# Mutating a nanobody against an archaeal transcriptional regulator

Target, a transcriptional regulator from Archaea: MDGANNGKMQEERYAIDERRQVVDKILNALADKYNRLILTSTIDEPKSALQISKEHGIPASTVYRKLHMLEKDGLIKVDGSVIDNGKRYYLYKSNIKAINIIFTMNTLKVDVILNKDMKRSAYW

Starting nanobody, numbered sequentially: QVQLVESGGGLVQVGGSLRLSCVVSGSILSRHTMGWYRQAPGKRREMVADIFGSGSTDYAGSVKGRFTISRDNAKKTSYLQMNNVKPEDTGVYYCRLARILDYWGQGTQVTVSS

Backbone model:
């Protein structure tokens, strides 16, 4: 029969489920104070894990662990690198510029203002 | 407009190997996490592997030691090398580029025959 209509309905359901998962990822990430510091401090300028650690007094191992999960969830990205004493350090930049959260008894809505990519396509 | 195009799917015998490719086109300027997910009929889409901007990788437990994810940043491509495939590896494989609303390819079918 008309498989195109059935496929479109399933794609719409997958899109709804995907948006719910994104909302959950954002809320879970923002519940963590270190994630909030990492994201806010990298909105305007890419920073290494060591810079973030030093600026906020967070153990470096903790910053790397948080960056790992933020990268996995697509909330942060690598936007450059620097070499210091022969070692390469990746620079991280938030994918998020701002977030609006509206929670009512009938609604949980998360609106995200995206942070624009830097002009560094050589790292692709 | 960002697009992800998978290739390399098909029929493969149990114990065999297959290599999937995903090419990203469009104006993506940074190294976002890329990944491979799969979906068997009647099941949820599940993570198979992620490769981060740093080159670090994560794998689902069911594929560790058998599958390898890699990326070629100059070609904007991620690869999934599937070795020693099993019947449970059958499904549609989707390429993912992680951003807040992820970019997904249309999928490529992998069928493992006994």

All structures and binding outcomes were predicted from models of the interface, and none was measured.

## 1. Arg31Asp and His32Tyr

Relative to the starting design, Arg31Asp with His32Tyr was predicted to disfavor complex formation. In CDR1, Arg31 had formed a backbone hydrogen bond with target Val78 and rested against Val78 and Tyr123, while His32 lay against target Lys77. The double mutant could not be placed reliably, and neither mutation could be blamed alone. Both were dropped.

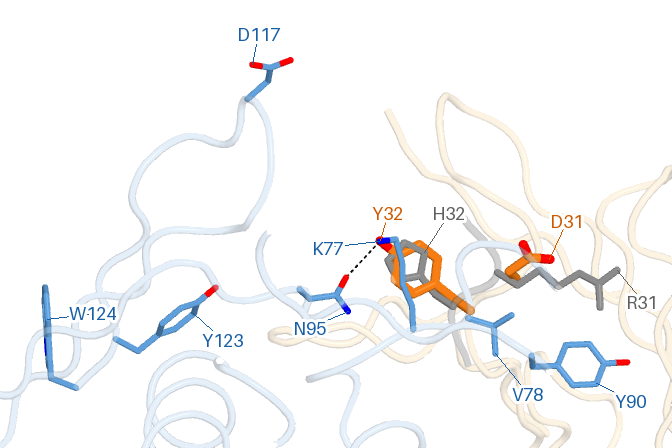
Arg31Asp and His32Tyr near target Lys77, Val78 and Tyr123, with old side chains gray, new ones orange and target residues blue. In every panel, a dashed line is a polar contact in that particular model; a bond that most other predictions lack is treated as absent in the text.

## 2. Leu29Phe

Carrying Leu29Phe, the binder was expected to attach more firmly. This CDR1 residue exchanged contact with target Met118 for Asp117 and Lys119, adding a backbone hydrogen bond to Asp117. The backbone of binder Ser30 also gained bonds to target Asp117 and Trp124, suggesting that the larger ring seated the loop better. This became the working design.

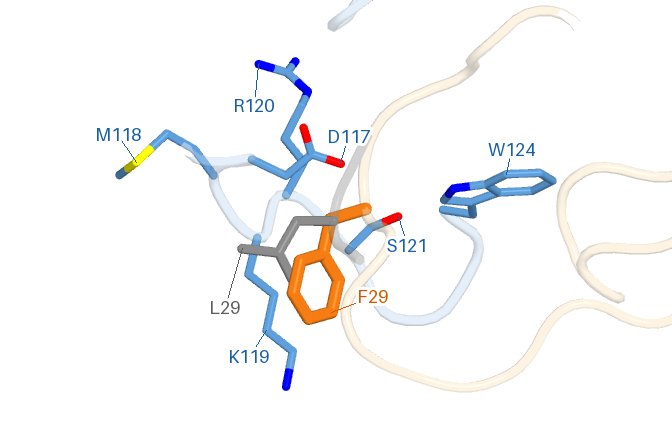
Leu29Phe beside target Asp117, Met118 and Lys119.

## 3. Ser30Met

With Ser30Met in place, the binder was predicted to underperform the working design. Ser30 in CDR1 had touched target Lys77 and hydrogen-bonded to Asp79, Asp117 and Trp124. Methionine found no lasting partner, and binder Ile28 and Phe29 lost backbone hydrogen bonds. The long, nonpolar side chain probably fitted this polar spot poorly, and serine stayed.

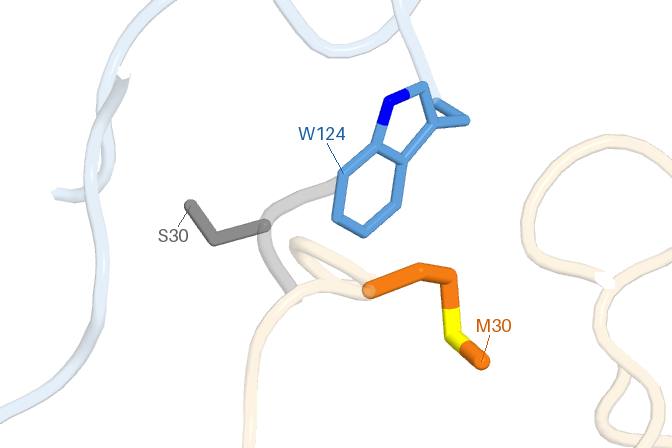
Ser30Met near target Trp124, with the old binder laid onto the new pose.

## 4. Ile100Val

Relative to the working design, Ile100Val seemed in the model to favor complex formation. Valine preserved this CDR3 position's backbone hydrogen bonds to target Lys25 and Gly74 and its contacts with Asn95, Ile96, Val112 and Leu114. Elsewhere, binder Ser30 gained a hydrogen bond to target Asp117, while binder Ile28 left target Trp124. The smaller side chain may have fitted the largely hydrophobic patch more easily, though the unchanged local contacts did not show why. Valine was carried forward.

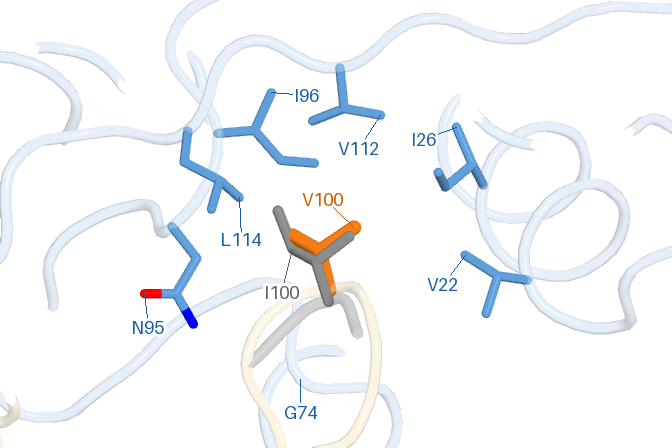
Ile100Val among target Ile96, Val112 and Leu114.

## 5. Ser30Ile

Carrying Ser30Ile, the binder was expected to attach less firmly. Isoleucine reached target Trp124 but gave up serine's contact with Lys77 and its hydrogen bonds to Asp79 and Asp117. Binder Phe29 and His32 also lost bonds to target Asp117. As with methionine, nonpolar bulk apparently disrupted a polar network, and the mutation was dropped.

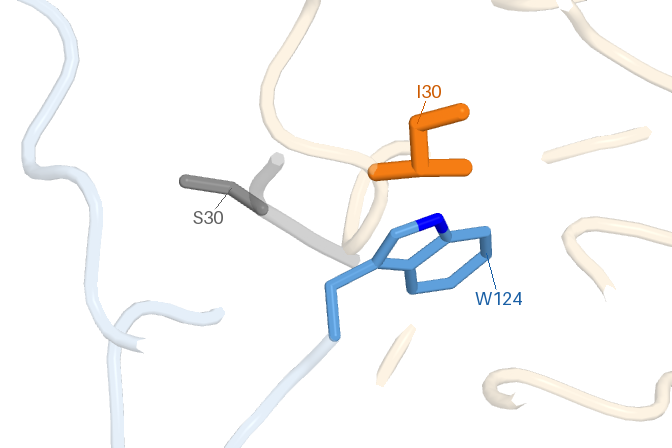
Ser30Ile near target Trp124, with the old binder superimposed on the new pose.

## 6. Asp50Trp

With Asp50Trp in place, predicted binding fell far below that of the working design. Asp50 in CDR2 had formed a salt bridge with target Lys72, and the mutant yielded no dependable complex. Lost charge, added bulk or both could have been responsible. Aspartate stayed.

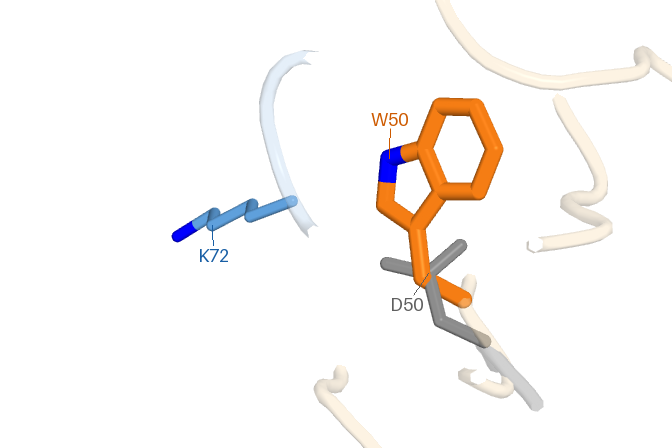
Asp50Trp beside target Lys72.

## 7. Arg99Tyr

Relative to the working design, Arg99Tyr was predicted to leave complex formation about unchanged. Like arginine, tyrosine at this CDR3 position touched target Asn95 and hydrogen-bonded to the Asn115 backbone, although binder Val100 lost its bond to target Lys25. The positive charge seemed dispensable. The mutation was not adopted.

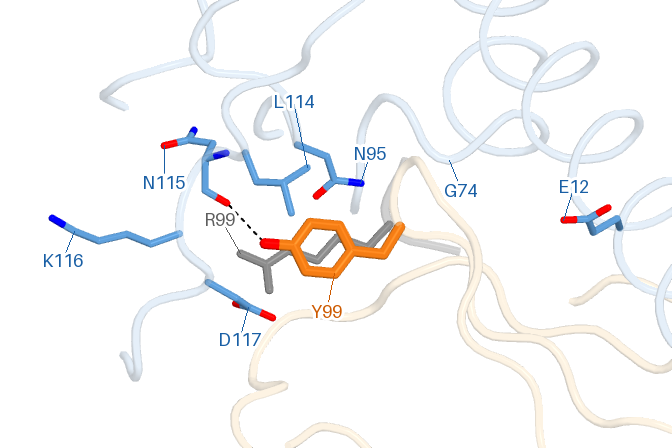
Arg99Tyr near target Asn95 and Asn115.

## 8. Arg99Thr

Carrying Arg99Thr, the binder was expected to attach about as firmly as before. Threonine exchanged the contacts with target Asn95 and Asn115 for a backbone hydrogen bond to target Lys25, which also gained a salt bridge with binder Asp102. Binder Phe29 meanwhile lost target Asp117 and Met118, perhaps offsetting those gains. The working design stood.

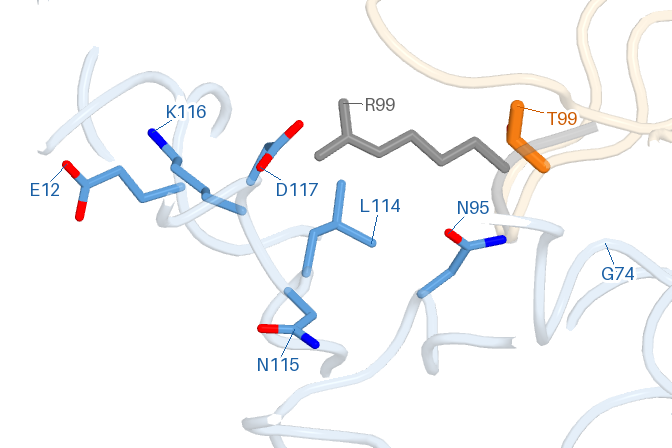
Arg99Thr near target Gly74, Asn95 and Asn115.

## 9. Thr33Ala

With Thr33Ala in place, the binder was predicted to outbind the working design. Threonine in CDR1 had hydrogen-bonded to the backbone of target Glu71, whereas alanine simply nestled against that residue. Binder Asp102 gained a salt bridge with target Lys25, while binder Asp58 lost one with target Lys72, and binder Phe29 and Arg99 shed some packing. A compact methyl group may have suited the spot better than a branched polar one. Alanine was kept.

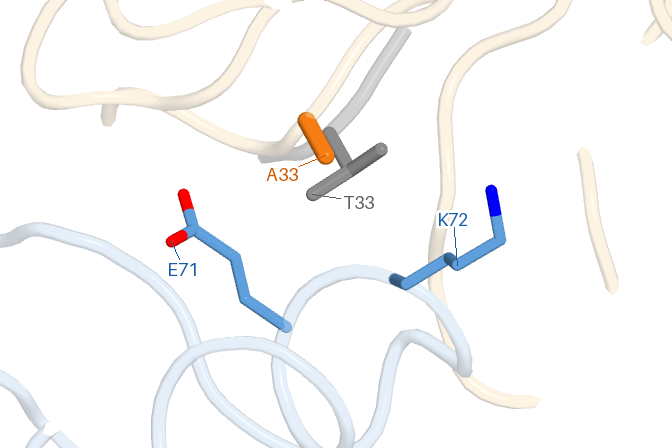
Thr33Ala beside target Glu71 and Lys72.

## 10. Arg31Pro

Relative to the working design, Arg31Pro had little computed effect on complex formation. Proline stayed against target Val78 but, lacking an amide hydrogen, lost the backbone bond to it. Contacts with target Tyr123 and Trp124 also went, as did the bond from binder Ser30 to target Asp79. The contacts did not explain why this cost so little. Proline was not adopted.

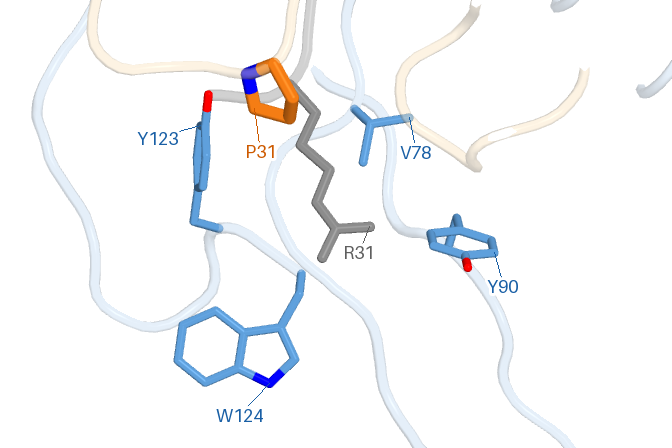
Arg31Pro near target Val78, Tyr123 and Trp124.

## 11. Arg31Ala

Carrying Arg31Ala, the binder was expected to attach with roughly equal firmness. Alanine kept both the backbone bond and the packing with target Val78 but no longer reached Tyr123 or Trp124. Binder Phe29 regained target Met118, and binder Arg99 bonded to the target's Asn115 backbone. A long side chain appeared unnecessary at position 31, but without a gain, Arg31 remained.

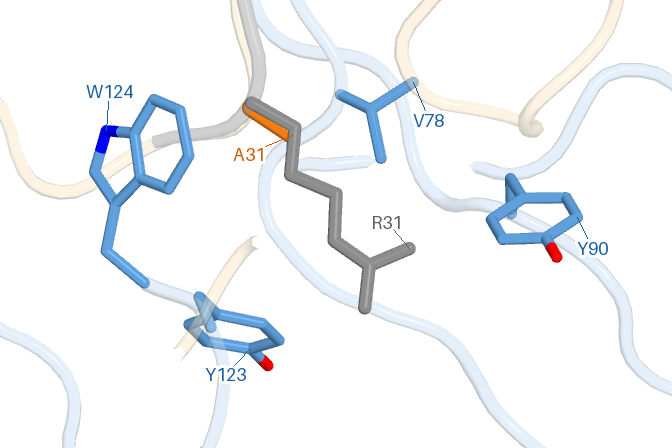
Arg31Ala near target Val78, Tyr123 and Trp124.

## 12. Val100Thr

With Val100Thr in place, the binder was predicted to underperform the working design by a wide margin. Valine had sat against target Ile96, Val112 and Leu114, and the mutant could not be positioned with confidence. Threonine has nearly the same shape, so the likely cost was burying a hydroxyl among hydrophobic side chains. Valine stayed.

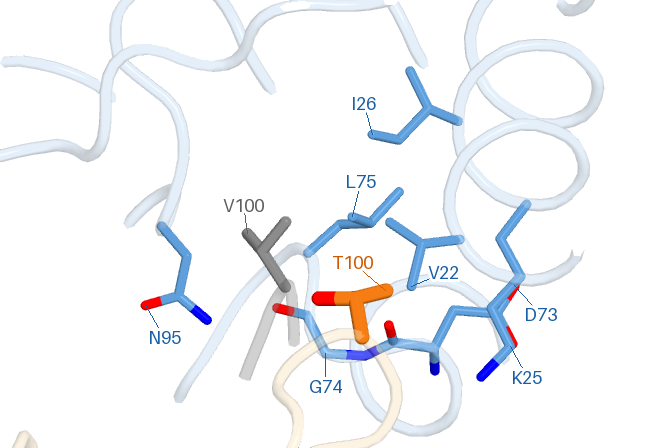
Val100Thr laid onto the earlier design's pose, near target Val22, Ile26 and Gly74.

## 13. His32Arg and Arg99Ala

Relative to the working design, His32Arg with Arg99Ala was predicted to favor complex formation. Arg32 kept histidine's contact with target Lys77, despite their like charges, and added a hydrogen bond to target Asn95. Ala99 gave up arginine's salt bridge with target Asp117 and made a backbone bond to target Lys25. Binder Leu101 gained contact with target Tyr14 and Arg19, and binder Arg96 no longer sat near the positive charge of target Lys25. Neither mutation was tested alone, so the credit belonged to the pair. Both were kept.

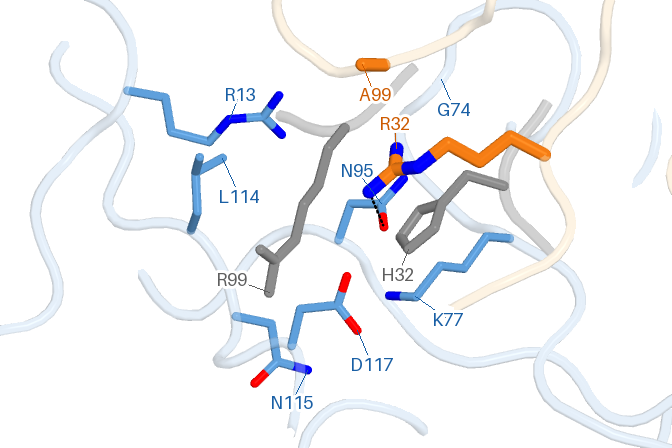
His32Arg and Arg99Ala near target Lys77, Asn95 and Asp117.

## 14. Phe52Tyr

Carrying Phe52Tyr, the binder was expected to hold the target about equally well. Either ring at this CDR2 position lay across target His68, Glu71 and Lys72. Tyrosine added a hydrogen bond to His68, which perhaps only replaced bonds to water. Phenylalanine remained.

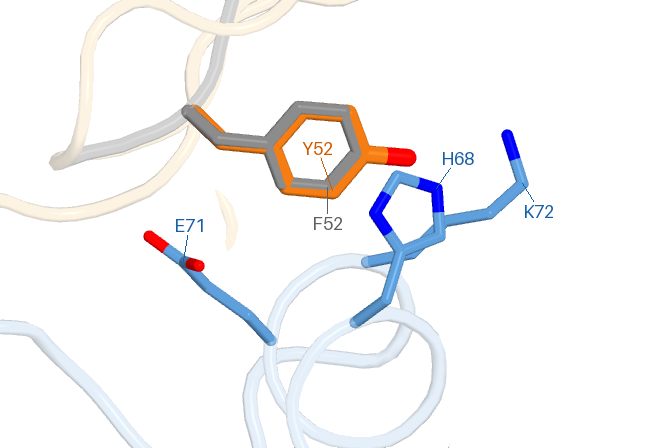
Phe52Tyr beside target His68, Glu71 and Lys72.

## 15. Ala33Gly

With Ala33Gly in place, modeled binding fell below that of the working design. Glycine only grazed target Glu71, and binder Leu101 lost target Tyr14. Removing the methyl group probably cost packing and loosened the backbone. Alanine stayed.

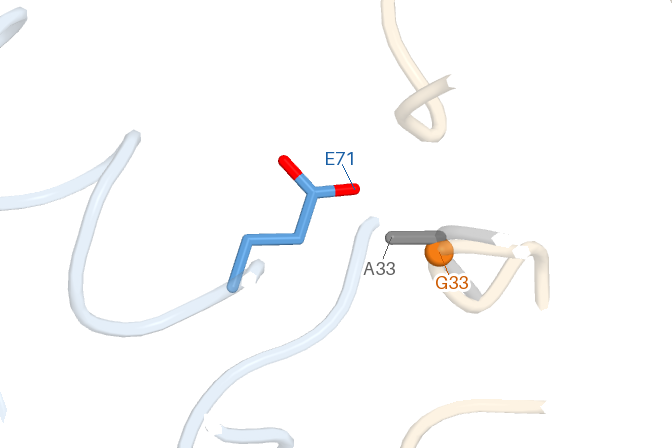
Ala33Gly beside target Glu71.

## 16. Tyr103Trp

Relative to the working design, Tyr103Trp was predicted to leave complex formation essentially unaffected. Tyrosine at the end of CDR3 had no stable target partner, and tryptophan merely brushed target Asn5, while binder Leu101 lost target Arg19. The position seemed peripheral, and the mutation was not adopted.

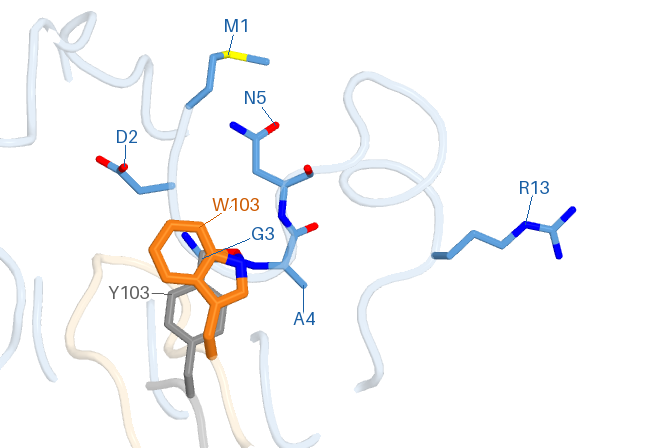
Tyr103Trp near target Asn5 and Arg13.

## Final design

The best design combined Leu29Phe, His32Arg, Thr33Ala, Arg99Ala and Ile100Val. It was predicted to bind far better than the start, with a confidently modeled interface.

Final sequence: QVQLVESGGGLVQVGGSLRLSCVVSGSIFSRRAMGWYRQAPGKRREMVADIFGSGSTDYAGSVKGRFTISRDNAKKTSYLQMNNVKPEDTGVYYCRLAAVLDYWGQGTQVTVSS

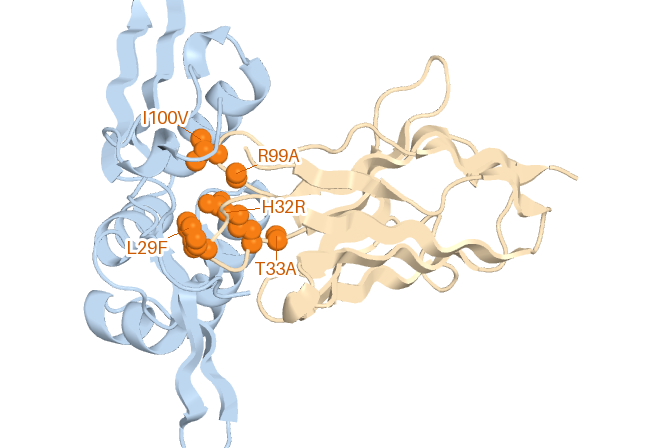
The final complex, with the target pale blue, the binder pale orange and side chains that differ from the start as orange spheres.

## What the target wanted from a binder

The predictions depended most on binder positions 100 and 50. They favored a compact hydrophobic valine at 100, against target Ile96, Val112 and Leu114, and retaining aspartate at 50, opposite target Lys72. In CDR1 they favored phenylalanine at 29, a small polar serine at 30 and alanine at 33, with Arg32 supported only in combination with Ala99 in CDR3.

Either aromatic ring served at binder position 52, and positions 31, 99 and 103 tolerated the single mutations tried. The predictions argued against a polar side chain at 100, tryptophan at 50, nonpolar bulk at 30, glycine at 33, and Asp31 paired with Tyr32.